# Designing a minibinder for a PTS EIIA domain

How does a small helical protein grip a surface that mixes grease with positive charge? That was the problem posed by this site on a PTS EIIA type-2 domain-containing protein from Pseudomonadota. Leucines, valine and alanines offered nonpolar surface, but among them lay arginines and histidines, whose polar groups are costly to bury without a partner.

Target sequence: MEIGDFLTPERIVLDTKLRDKAHLISEAARLCHVPHAGPPPAAIEDALLARERLGSTGLGAGFALPHARVEGLDDYVGLFLRLAKPIAFEAIDGQPVDLAFVLLIPFETKTPHVAVLAAIARRIRDAAVAARLRAAKTPDAVRDLLTGTKTS

Starting binder, 69 residues: SKREKRRKELLDQIEMYPYAVEDPKDKKEIKKIHEEFKKTGNTKDMIKKLEALNTKDSKFMAKLAKKLL

All structures and binding outcomes here were computed, not measured. Each round tested a variant of the running best, which was replaced only when the variant was predicted to bind better.

On the target, helices supplied R51, L54 and a stretch from H113 to R122, while a strand supplied H67, A68 and R69. The starting binder laid its helix 1 across the site, with M16 against the target's L59, V114, L117 and A118. The following loop reached the target's R69, helix 2 met L54, and helix 4 met P112 and V114.

## Helix 1 and the adjoining loop

Round 1 tested V21L. Computationally, the binder carrying this mutation bound unfavorably compared with the running best. V21, in the binder's loop, had only grazed the target's L54, and the leucine variant could not be placed on the target with confidence. Leucine is longer and branches farther from the backbone, which may have disturbed the loop, but so faint a contact explained little.

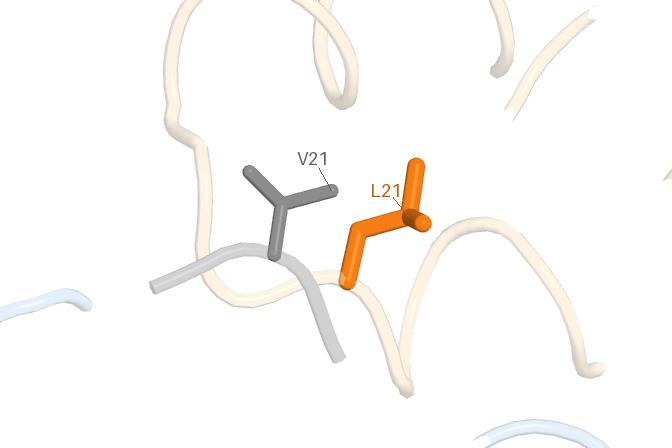
V21L, with no target residue near enough to draw; close-ups show the old side chain in gray, the new one in orange and any target residues in blue. In every panel, a dashed line is a polar contact in that particular model; only those that persist from model to model count as bonds in the text.

Round 2 tested E22A, with which the binder appeared, in the prediction, to bind less tightly. The loop residue E22 had formed a salt bridge with the target's R69, and the alanine variant had no reliable pose. A methyl group offers neither charge nor reach, so the mutation probably removed a contact and supplied nothing in exchange.

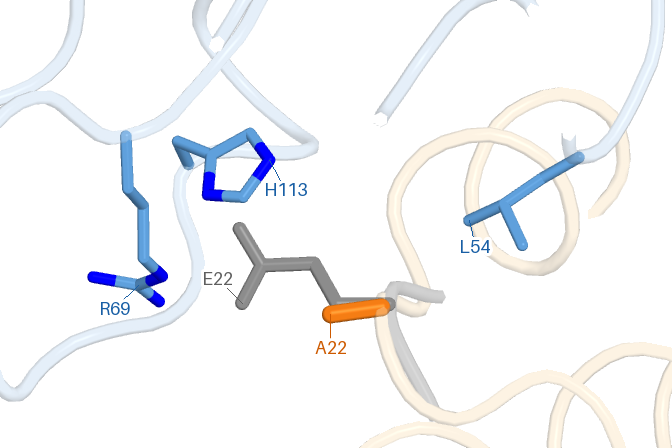
E22A, laid onto the earlier design's pose, with the target's L54, R69 and H113.

Round 3 tested A20Y. Were the binder to take on this mutation, the predicted result would be a large loss of binding. A20, on helix 1, had rested against the target's V114. With tyrosine there, no dependable complex emerged, suggesting that the space was too tight for a ring.

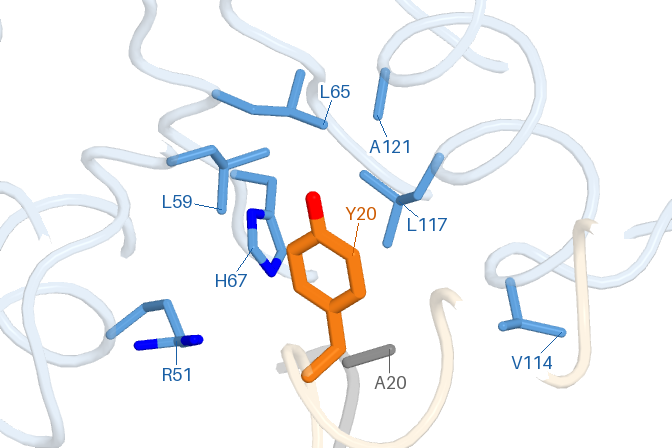
A20Y among target residues including H67, V114 and L117.

In round 4, the binder carrying M16L was computed to bind very unfavorably compared with the running best. M16 had stretched from helix 1 across the target's L59, V114, L117 and A118, whereas the leucine variant's position was uncertain. Both side chains are nonpolar, so shape was the likely difference: unbranched, flexible methionine can follow a surface that shorter, forked leucine cannot.

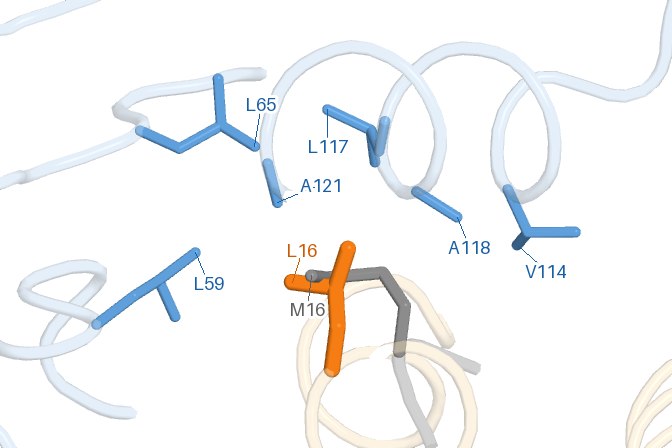
M16L with target residues including L59, V114, L117 and A118.

Round 5 combined A20H and E22W, and the modelled binder appeared to bind far less tightly. Rings replaced both the alanine on the target's V114 and the glutamate paired with its R69, and no trustworthy pose resulted. Crowding at position 20 would fit round 3, but the effects of the two mutations could not be separated.

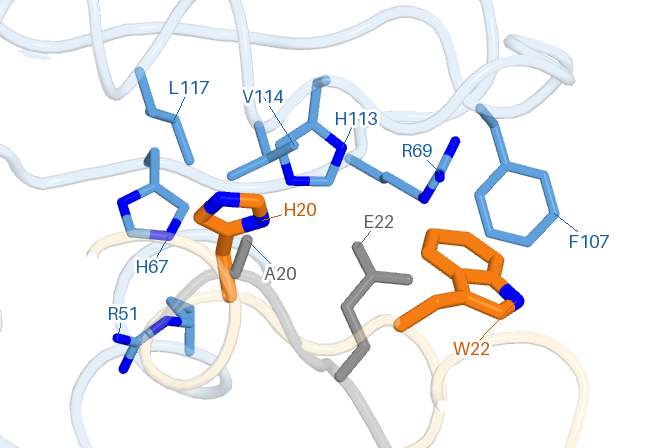
A20H and E22W, laid onto the earlier design's pose, with target residues including R69, H113 and V114.

Round 6 combined Y19L and E22Y. Were the binder to take on both, the predicted result would be an improvement in binding. On helix 1, Y19 had touched the target's L59 and made a backbone hydrogen bond to R51. L19 kept these, added a backbone hydrogen bond to H67, and packed against T57 and H67.

In the loop, Y22 gave up the glutamate's salt bridge but lay against the target's R51, H67, R69 and H113, hydrogen bonding to H113. Tyrosine plausibly suited this patch because its ring can lie along arginines and histidines while its hydroxyl finds a polar partner. The binder's M16 also reached the target's A121. The pair entered the running best together.

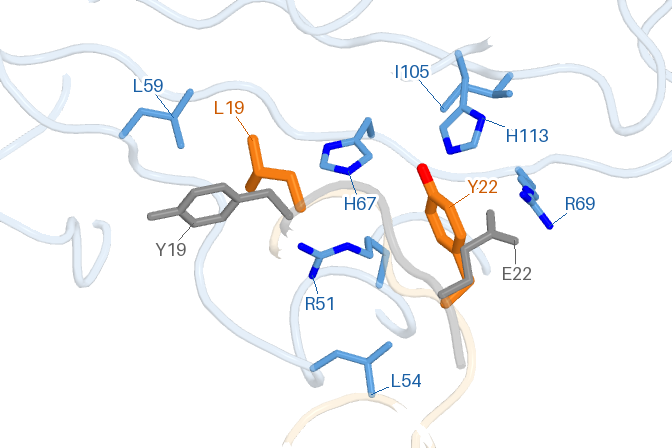
Y19L and E22Y with target residues including R51, L59, H67, R69 and H113.

Round 7 tested L19Y while keeping Y22. Computationally, this binder bound unfavorably compared with the running best. The restored tyrosine still met the target's R51 and L59, but the packing on T57 and H67 and the backbone hydrogen bond to H67 were gone. This reversal isolated a contribution from L19, whose smaller side chain probably let the backbone approach the target's strand.

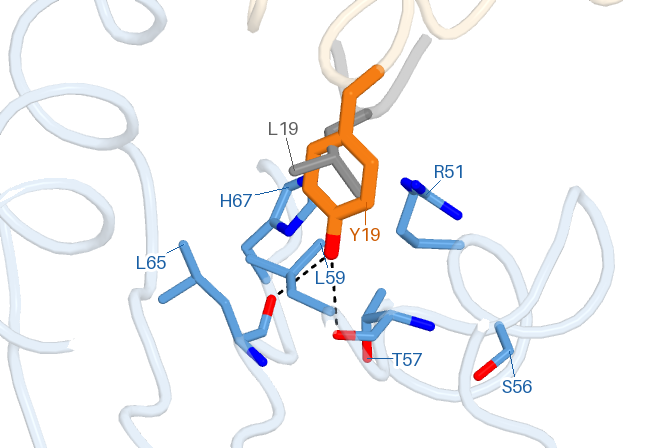
L19Y with target residues including R51, T57, L59 and H67.

## Helices 4 and 1 around the target's V114

Round 8 tested L64M, with which the binder appeared, by prediction, to bind much less tightly. L64, on helix 4, had only brushed the target's V114, yet the methionine variant found no convincing pose. The contacts did not explain so large an effect, although leucine may have helped hold the binder's own helices together.

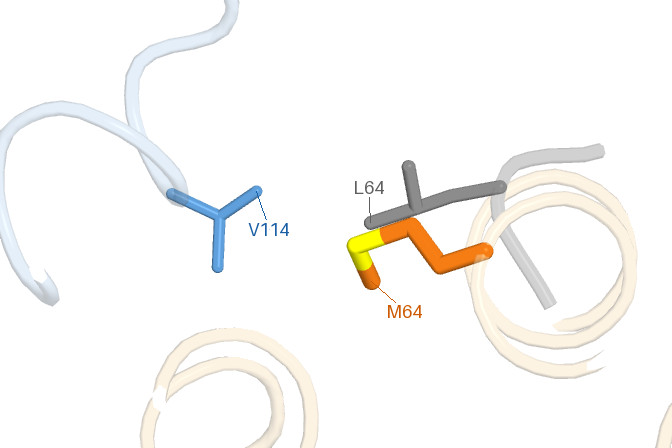
L64M near the target's V114.

Round 9 tested F60H. Were the binder to adopt it, the expected result would be an improvement in binding. F60, also on helix 4, had packed against the target's P112 and V114, while H60 touched only P112. A smaller, more polar ring may have sat more comfortably at this edge of the interface, though the contacts alone did not account for the gain. H60 was carried forward.

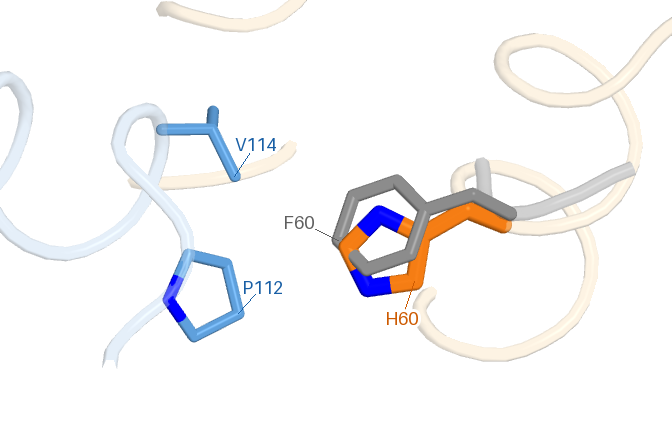
F60H, with the old binder laid onto the new pose, beside the target's P112 and V114.

In round 10, the binder carrying Q13E was computed to bind very unfavorably compared with the running best. In that design, Q13 on helix 1 had touched the target's A115. E13 lay against V114, A115 and A118, and the binder's L19 lost its backbone hydrogen bond to H67. A carboxylate is costly to press against nonpolar surface, so the broader contact may have been a liability.

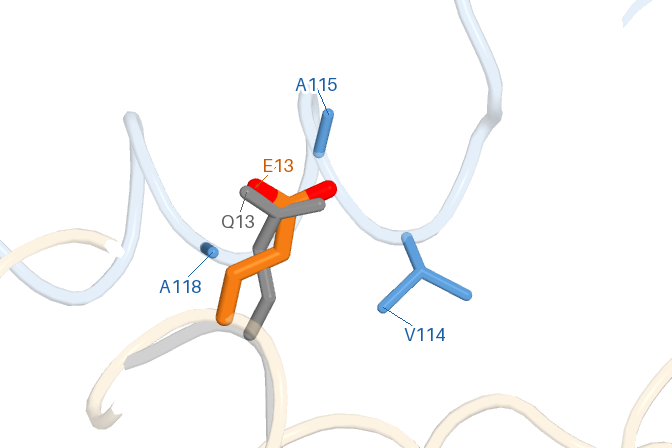
Q13E with the target's V114, A115 and A118.

Round 11 tested A20L, and the modelled binder appeared to bind far less tightly. Besides touching the target's V114, A20 by now made a backbone hydrogen bond to H113. The leucine variant could not be positioned reliably. Since leucine is neither aromatic nor polar, bulk itself seemed the likely trouble at this close approach.

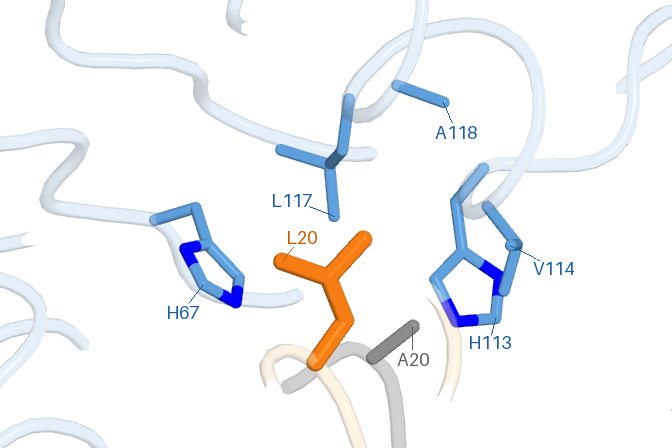
A20L with target residues including H113, V114 and L117.

## Helix 2 and the neighboring contacts

Round 12 tested K27H. Were the binder to take on this mutation, the predicted result would be an improvement in binding. K27, on helix 2, had packed against the target's L54 while holding its positive charge near R51. Histidine, mostly uncharged at neutral pH, kept the L54 contact and presumably relieved the repulsion. The binder's Y22 also shifted, regaining packing on the target's H67, which had lapsed since round 6, and losing an interim hydrogen bond to the R69 backbone. H27 joined the running best.

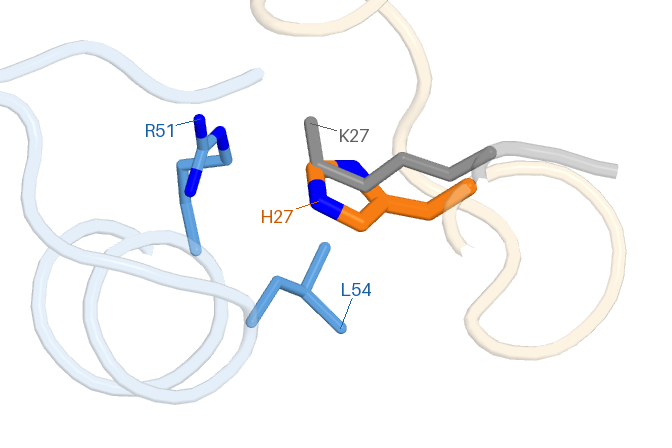
K27H with the target's R51 and L54.

Round 13 tested Q13E on this updated design. Computationally, the variant bound comparably to the running best, and Q13 was retained. Here glutamine had touched the target's V114 and A115, while glutamate touched only A115. The charge perhaps remained more exposed to water than in round 10. The same mutation thus had different predicted costs in two closely related binders.

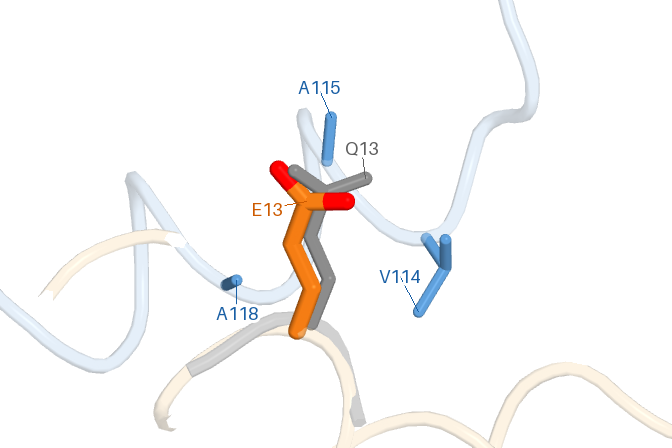
Q13E in the H27 binder, with the target's V114, A115 and A118.

Round 14 combined Y22V and L64M, with which the binder appeared, in the prediction, to bind much less tightly. Y22 had packed against the target's R51, H67, R69 and H113 and hydrogen bonded to H67. Valine, short and without a hydroxyl, merely skimmed R51, L54, H67 and R69. M64 lost even the leucine's light touch on V114. Because L64M alone had been very costly in round 8, the loss could not be assigned to Y22V.

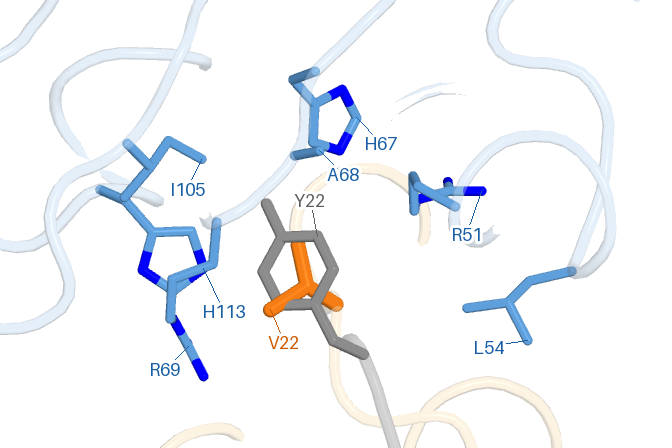
Y22V with target residues including R51, H67, R69 and H113.

Round 15 tested H27Y. Were the binder to take it on, the expected result would be essentially no change in binding. Tyrosine packed against the target's L54 as histidine had, and a new salt bridge between the binder's E15 and the target's R125 brought no evident net benefit. That both rings served suggested that shedding lysine's charge had mattered more than the choice of ring. H27 stayed.

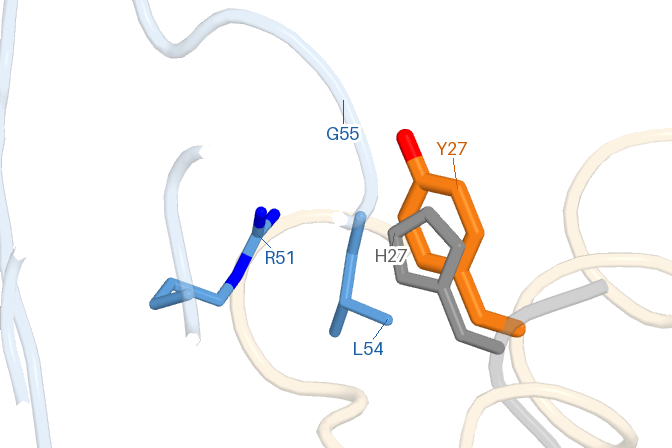
H27Y with the target's R51, L54 and G55.

Round 16 returned to A20Y, and the binder carrying it was computed to bind very unfavorably compared with the running best. Y20 touched the target's V114 and L117 but lost alanine's backbone hydrogen bond to H113. The binder's M16 came away from A121, and both L19 and Y22 stopped packing on H67. The ring seemingly acted as a wedge, gaining a local contact at its neighbors' expense.

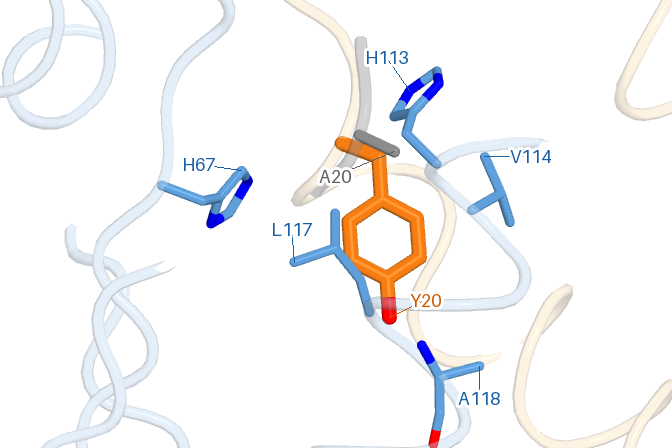
A20Y with target residues including H67, H113, V114 and L117.

Round 17 tested F37Y, with which the modelled binder appeared to bind more tightly. Neither side chain at this helix 2 position made a lasting contact with the target, so the interface did not explain the gain. The added hydroxyl may have acted through the binder's own fold. Y37 was kept.

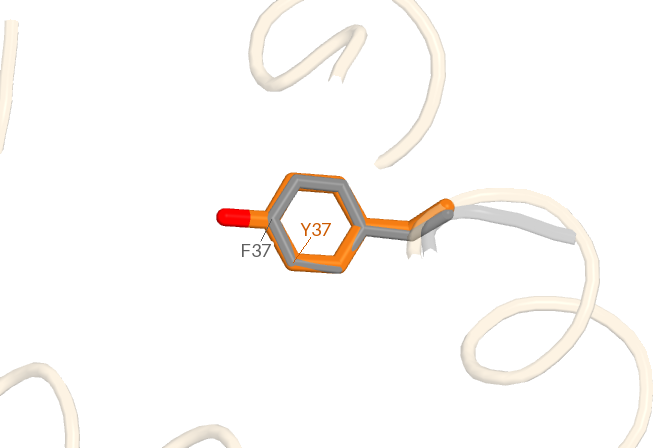
F37Y, with no target residue near enough to draw.

## What this target wants from a binder

The best design overall carried Y19L, E22Y, K27H, F37Y and F60H. It was predicted to bind far better than the starting binder, with a confidently modelled interface.

Final binder: SKREKRRKELLDQIEMYPLAVYDPKDHKEIKKIHEEYKKTGNTKDMIKKLEALNTKDSKHMAKLAKKLL

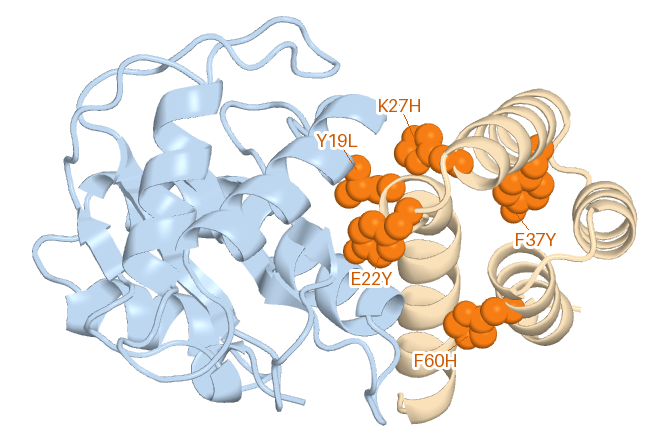
The whole final complex, with the target in pale blue, the binder in pale orange and the side chains that differ from the start as orange spheres.

The predictions favored a closely seated helix 1. That meant flexible methionine at binder position 16 against the target's L117, A118 and A121, leucine at 19 against T57, L59 and H67, and tiny alanine at 20 against V114. Backbone hydrogen bonds from positions 19 and 20 to the target's R51, H67 and H113 accompanied this fit. The binder's D12, paired with R122, and Y17, on V114, persisted but were never varied.

Among the target's arginines and histidines, the favored design placed tyrosine at binder position 22, though its contribution was never isolated. At the edges, the predictions preferred a neutral ring at 27 beside L54 and R51, and histidine over phenylalanine at 60 beside P112. They also favored V21, Y37 and L64, for reasons the contacts left open.

The changes to avoid, according to these predictions, were extra bulk at position 20, leucine at 16, tyrosine at 19, alanine at 22, methionine at 64 and a positive charge at 27. Neutral glutamine was the safer choice at 13, where glutamate was at best tolerated beside the target's nonpolar helix face.